Side-chain replacements in a minibinder against yeast GBP2

The binder covered a patch of the single-strand telomeric DNA-binding protein GBP2 from Saccharomyces cerevisiae, formed mainly by two helices with an adjoining loop and strand. All structures and effects described here were computed, not measured by experiment.

Target sequence: GSHIDETAAKFTEGVNPGGDRNCFIYCSNLPFSTARSDLFDLFGPIGKINNAELKPQENGQPTGVAVVEYENLVDADFCIQKLNNYNYGGCSLQISYARRD

Starting binder (85 residues): PPLEDPAEARRLVEEASRALRRIEREAPNPGALVGEMMRRDLQELGRAVAERGGLDAEQMASARFYARRFHELLEEVREERRRRQ

Structure prediction before any mutation:
């Protein structure tokens, strides 16, 4: 795999949607063409991001999933309020608080 | 939905709008800081205040967020400029 895949795998490993309120955001249904830099363009205006990674797939195929960690809890709240069901690149984003199992 | 505190609504929208205009004037790349969705949302809040004299609870929450967020972004723009000195 690539160097980026291992870092992204560590950050996104075991992360699932539908968590309780926290600073981590689970986003799915991203266009398959989405790059890591696009995550900062999309989520950065909402608030300061500590990290954002795309969840890797077997053979490097896109999952359409990203995990974003905001610095401030209220920014995660607003992210869900404004971007859940937002049409991005022809896809309706699905956003909730992340949980780690 | 019921309208909340019209004076507060007007003040928050004015504060957010002023901060946004300053970001657009002072930032080297304002589009990287403030997205089209936020611009459109603030325009709608402004229209609601102008036409109805206030905002409902959800709109008021958005106005409070934008007033805070745009002020934060403006401070970051100004801090970065000072750091380059």
């Amino acid at each position: 795999g690539s160097h980026i895949d291992e870092t992204a795998a560590k950050f996104t490993e075991g992360v699932n949607p539908g968590g309780d309120r926290n600073c981590f955001i689970y986003c799915s249904n991203l266009p398959f063409s989405t790059a890591r830099s696009d995550l900062f363009d999309l989520f950065g205006p909402i608030g300061k991001i500590n990290n954002a990674e795309l969840k890797p797939q077997e053979n490097g195929q896109p999952t359409g999933v990203a995990v974003v960690e905001y610095e401030n809890l209220v920014d995660a709240d607003f992210c869900i309020q404004k971007l859940n069901n937002y049409n991005y690149g022809g896809c309706s984003l699905q956003i909730s608080y992340a949980r780690r199992d | 939905p019921p309208l909340e505190d019209p004076a507060e609504a007007r003040r928050l929208v004015e504060e957010a709008s002023r901060a946004l205009r300053r970001i657009e004037r002072e930032a080297p790349n304002p589009g990287a800081l403030v997205g089209e969705m936020m611009r459109r949302d603030l325009q709608e809040l402004g229209r609601a205040v102008a036409e109805r004299g206030g905002l409902d609870a959800e709109q008021m929450a958005s106005a409070r967020f934008y007033a805070r967020r745009f002020h934060e972004l403006l401070e970051e723009v100004r801090e970065e400029r000072r750091r380059r000195q």

The patch combined apolar and aromatic target residues (Pro45, Ile46, Phe78, Tyr86) with charged ones (Asp75, Lys82), and the binder met it with its second and third helices. Each mutant was made from, and compared with, the working design, meaning the best design up to that point. All replacements were in the binder.

1. R69L was predicted to weaken affinity greatly. Binder Arg69, in helix 3, had hydrogen-bonded to the backbone of target Gly44, Pro45 and Ile46 while lying against Ile46 and Gly47. The mutant could not be placed reliably on the target. A leucine side chain donates no hydrogen bonds, so the loss of these backbone anchors was the likely cause.

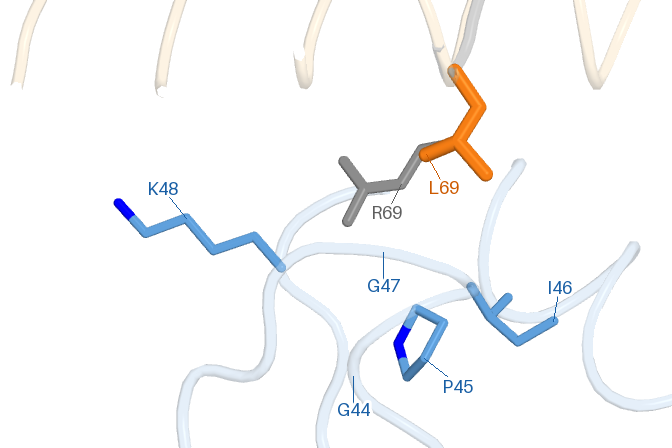
R69L overlaid on the earlier pose near target Gly44 to Lys48, with the old side chain gray, the new one orange and target residues blue. Throughout, dashed lines are the polar contacts of just the one model drawn; the discussion ignores those that don't recur across predictions.

2. For F65G/R68S, the computed verdict was a severely impaired binder. In helix 3, Phe65 had rested on target Ile46 and Phe78, and Arg68 had formed a salt bridge with target Asp75. No dependable complex emerged. Glycine removed the ring and serine the charge, and either loss could have been responsible.

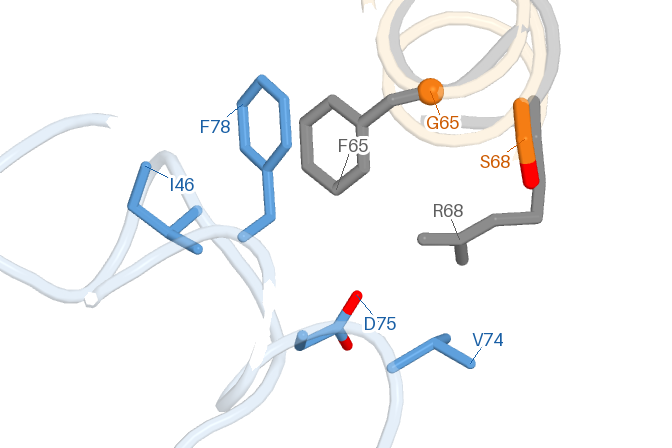
F65G/R68S overlaid on the earlier pose near target Ile46, Asp75 and Phe78.

3. With E58D/F65D applied, binding was expected to weaken sharply. Binder Glu58 had only grazed target Gln81, whereas Phe65 had covered Ile46 and Phe78. The mutant's position was uncertain. A carboxylate against that apolar pair seemed the costlier change, although it was not tested alone.

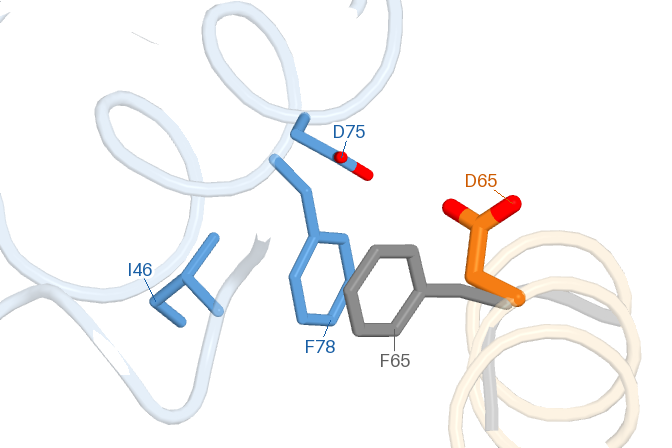
F65D overlaid on the earlier pose near target Ile46, Asp75 and Phe78.

4. L33Q/V49L/E58R gave a predicted gain in affinity. In helix 2, Gln33 brushed target Pro45 as leucine had, and position 49 made no lasting contact with either side chain. In helix 3, Glu58 had grazed target Gln81, while Arg58 lay near the like charge of Lys82. These contacts did not explain the gain. All three replacements entered the working design.

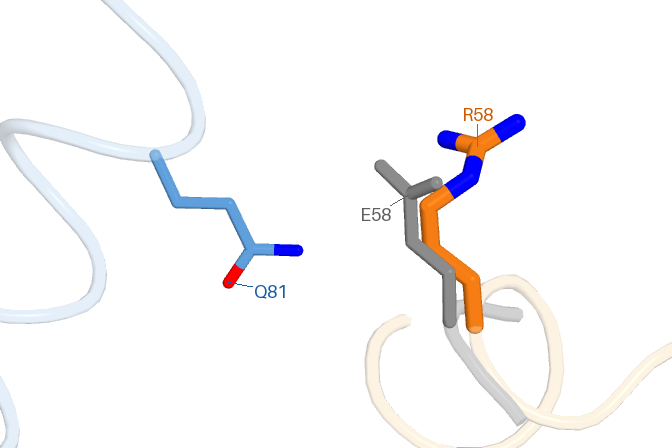
E58R beside target Gln81.

5. A32L/F65V/R69Q was predicted to lower affinity steeply. Binder Ala32, in a loop, had lain at the fringe of target Pro45, and the mutant had no trustworthy binding mode. Valine offered less surface than Phe65 to target Ile46 and Phe78, and glutamine lacked the reach and charge of Arg69. The effects could not be separated.

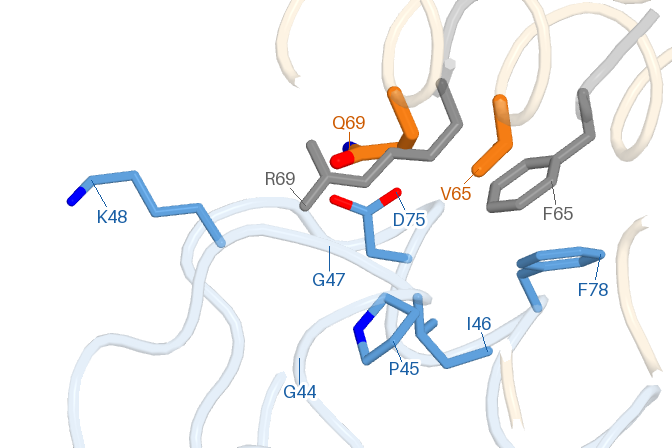
R69Q/F65V near target Gly44 to Lys48, Asp75 and Phe78.

6. The E36Y/F65R/R69E mutant was judged a much poorer binder in the model. Glu36, in helix 2, had scarcely reached target Tyr86, and no reliable placement was found after the changes. Arg65 brought charge to a site that had been apolar, while Glu69 could not donate the hydrogen bonds Arg69 had made to the target backbone. Both plausibly contributed.

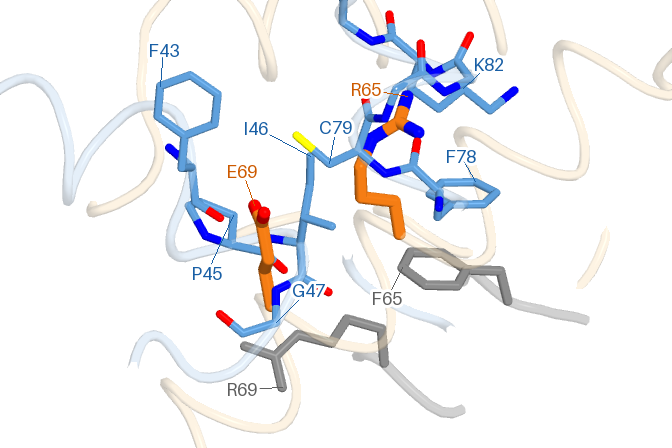
R69E/F65R overlaid on the earlier pose near target Pro45, Ile46, Gly47 and Phe78.

7. Under M37K, binding was expected to weaken greatly. Binder Met37, in helix 2, had nestled against target Lys82, Leu83 and Tyr86, and the lysine mutant yielded no convincing complex. Lysine is similarly long and flexible, so its charged tip, in a largely apolar pocket beside another lysine, was the probable liability.

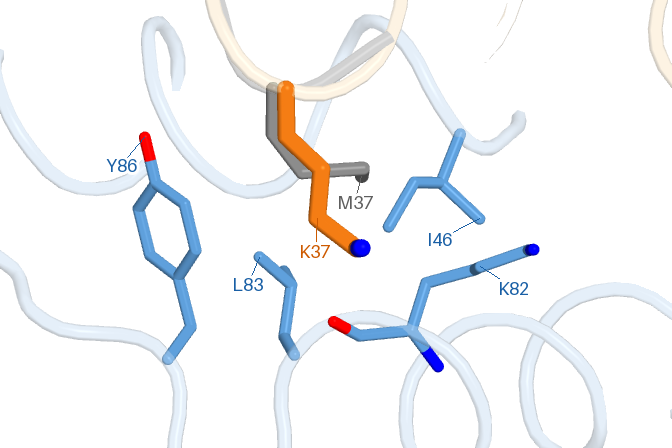
M37K overlaid on the earlier pose near target Ile46, Lys82, Leu83 and Tyr86.

8. D41E/F65V/Y66R showed a large computed loss in affinity. Binder Asp41, in helix 2, had formed a salt bridge with target Lys82, and both Phe65 and Tyr66 had leaned on target Phe78. The mutant could not be positioned with confidence. Removing both rings may have stripped that apolar contact, but the longer acid at position 41 could also have mattered.

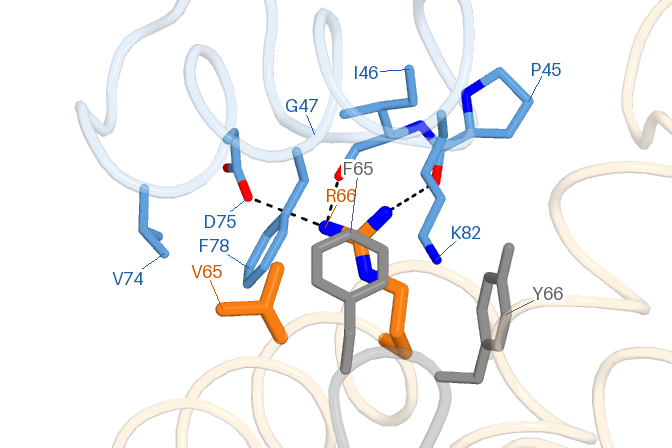
Y66R/F65V near target Ile46, Phe78 and Lys82.

9. A48R was predicted to improve affinity greatly. Neither alanine nor arginine at this helix 2 position held a contact with the target. Elsewhere, binder Val34 gained packing against target Leu42, Pro45 and Leu83, while Tyr66 left Phe78. The benefit therefore appeared indirect, perhaps a reseating of helix 2 on the apolar surface. A48R was carried forward.

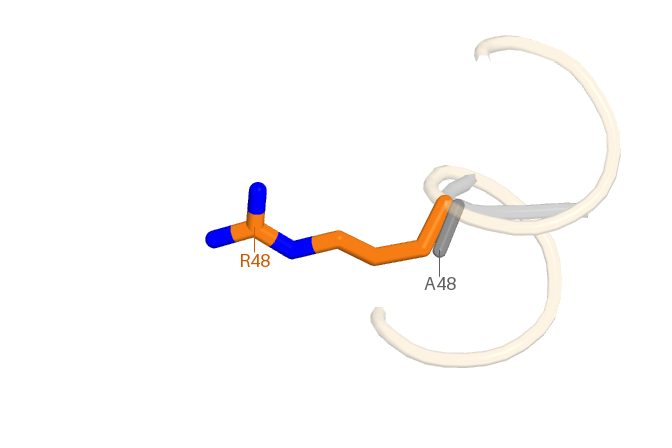
A48R, with the old binder overlaid on the new pose and no target residue close enough to be drawn.

10. For V34W/M37Y/S62W, the modelled verdict was a much impaired binder. Val34 had fitted among target Leu42, Pro45, Leu83 and Tyr86, but Trp34 only skimmed Pro45. Tyr37 kept the contacts of methionine, added Ile46 and Leu83, and hydrogen-bonded to the Leu42 backbone. In helix 3, Trp62 traded the serine's hydrogen bond with target Lys82 for packing on Phe78, Gln81 and Lys82. That lysine also gained packing from binder Asp41 and lost it from Tyr66. The added contacts did not compensate, possibly because the three bulky rings spoiled a close fit.

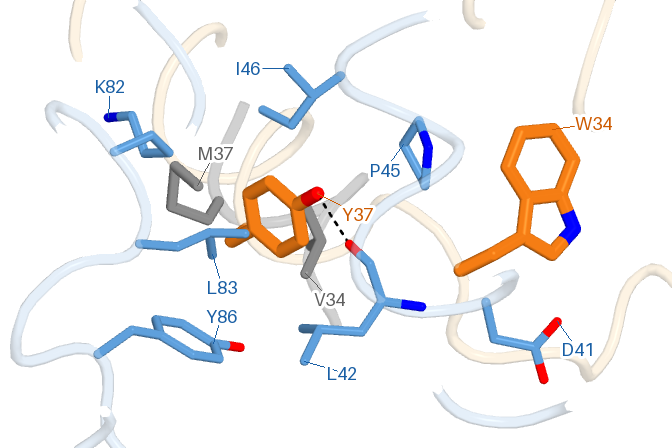
M37Y/V34W near target Leu42, Pro45, Lys82, Leu83 and Tyr86.

11. With A61E applied, binding was expected to remain about the same. Alanine and glutamate at this helix 3 position both made only glancing contact with target Phe78, suggesting an edge site with room for a charge. The replacement was not retained.

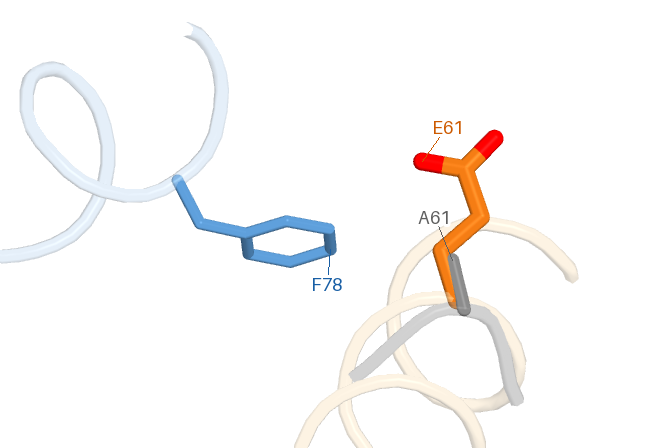
A61E beside target Phe78.

12. A61G/Y66F/R68K produced a large predicted loss in affinity. Binder Ala61 had bordered target Phe78, Tyr66 had by now both packed against and hydrogen-bonded to Lys82, and Arg68 had paired with Asp75. No secure pose remained. Each change was chemically modest, but glycine can loosen a helix, phenylalanine lacks the hydroxyl, and lysine offers fewer hydrogen bonds than arginine. None could be singled out.

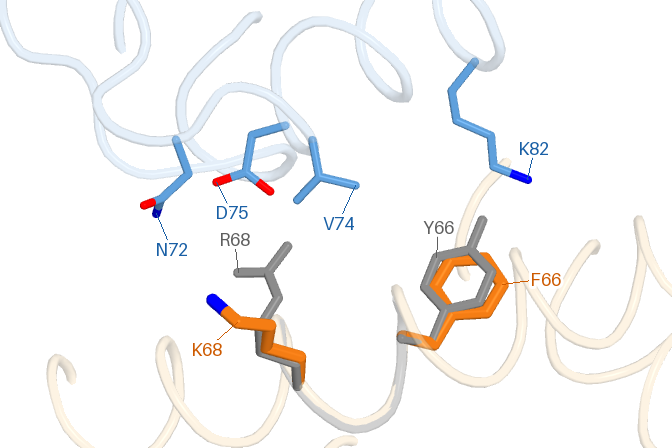
Y66F/R68K overlaid on the earlier pose near target Val74, Asp75 and Lys82.

13. G35I/R52Q was predicted to improve affinity. In helix 2, Gly35 had made no persistent contact, whereas Ile35 settled against target Pro45. Position 52 stayed out of the interface before and after. Extra apolar cover for the proline was a plausible explanation, though G35I was not isolated. Both replacements joined the working design.

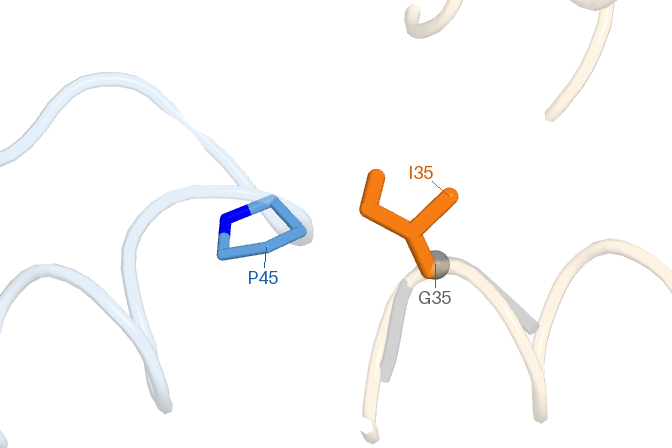
G35I beside target Pro45.

14. The D41P/R58E mutant was computed to be a far poorer binder. Asp41 had supplied the salt bridge to target Lys82, while Arg58 had only brushed Gln81. The mutant lacked a well-defined binding mode. Proline removes the charge and tends to break a helix, making it the likelier cause, particularly as the starting binder had accommodated Glu58.

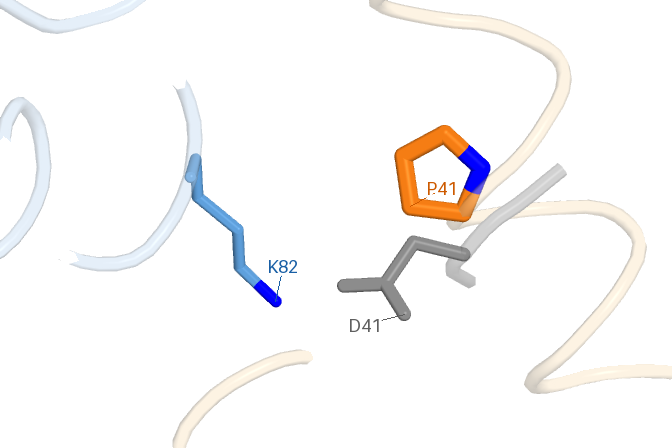
D41P beside target Lys82.

15. Under A32G/R58F, binding was expected to stay essentially unchanged. Binder loop position 32 held no contact with either residue. Phe58 packed against target Gln81, which arginine had merely grazed, but this peripheral contact brought no evident net benefit. The working design was kept.

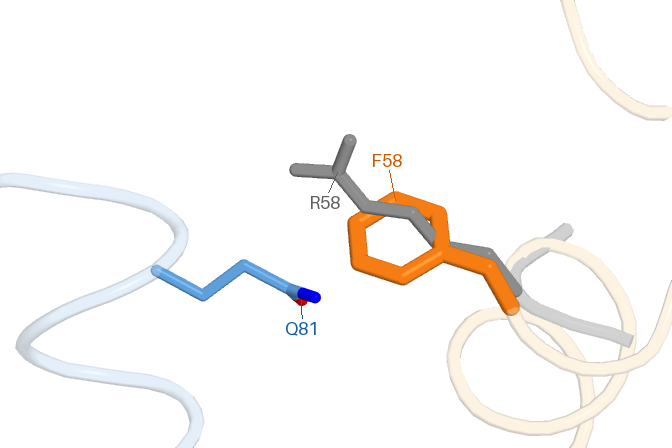
R58F beside target Gln81.

16. M37E/A61R/F65M gave a large modelled loss in affinity. Glu37 still lay on target Tyr86 and replaced the methionine's packing on Lys82 with a salt bridge. Arg61 lost the slight contact with target Phe78, and Met65 kept Phe78 but exchanged Ile46 for Val74. Binder Tyr66 regained Phe78, while Ser62 lost its hydrogen bond to Lys82 and Gln33 lost backbone hydrogen bonds it had acquired with target Tyr86 and Asn87. The new ion pair apparently could not offset these disruptions.

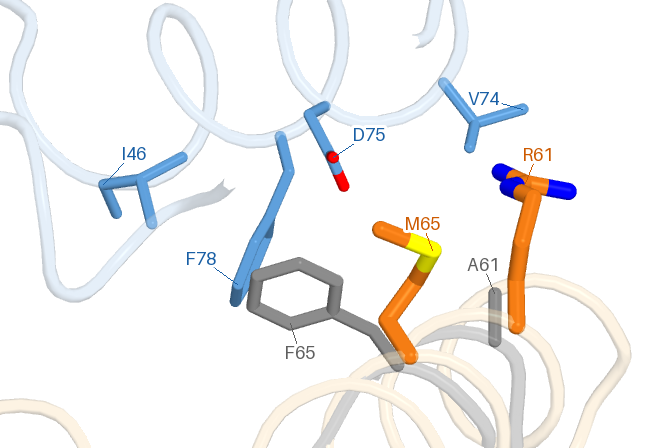
F65M/A61R near target Ile46, Val74, Asp75 and Phe78.

The best design overall was mutant 13, which carried L33Q/G35I/A48R/V49L/R52Q/E58R and was predicted to bind far better than the starting binder, with a confidently modelled interface.

Final binder: PPLEDPAEARRLVEEASRALRRIEREAPNPGAQVIEMMRRDLQELGRRLAEQGGLDARQMASARFYARRFHELLEEVREERRRRQ

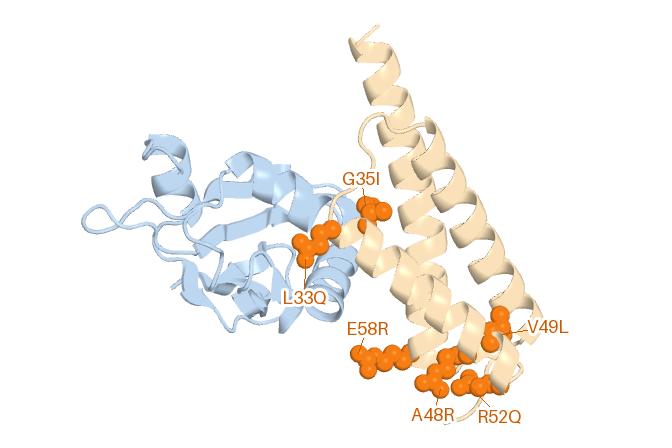
The final complex, with the target pale blue, the binder pale orange and side chains differing from the start shown as orange spheres.

The predictions favored apolar cover for target Leu42, Pro45, Leu83 and Tyr86, supplied by a compact Val34, a flexible, uncharged Met37, and Ile35 and Met38 on the proline. They also favored an aromatic ring at binder position 65, spanning target Ile46 and Phe78, and a long hydrogen-bond donor, Arg69, for the backbone of Gly44 to Ile46. Single replacements supported Met37 and Arg69 directly; every mutant lacking Phe65 fared much worse, but always with other changes present.

Around this core, the favored design paired Asp41 with target Lys82, flanked by Ser62 and Tyr66, paired Arg68 with Asp75, and hydrogen-bonded Gln33 to Tyr86 and Asn87. Arg48 helped without any steady contact of its own, and edge positions 58 and 61 tolerated some variation. The predictions argued against charge at positions 37 and 65, small residues at 65, loss of Arg69, proline at 41, and bulky rings introduced together at 34, 37 and 62.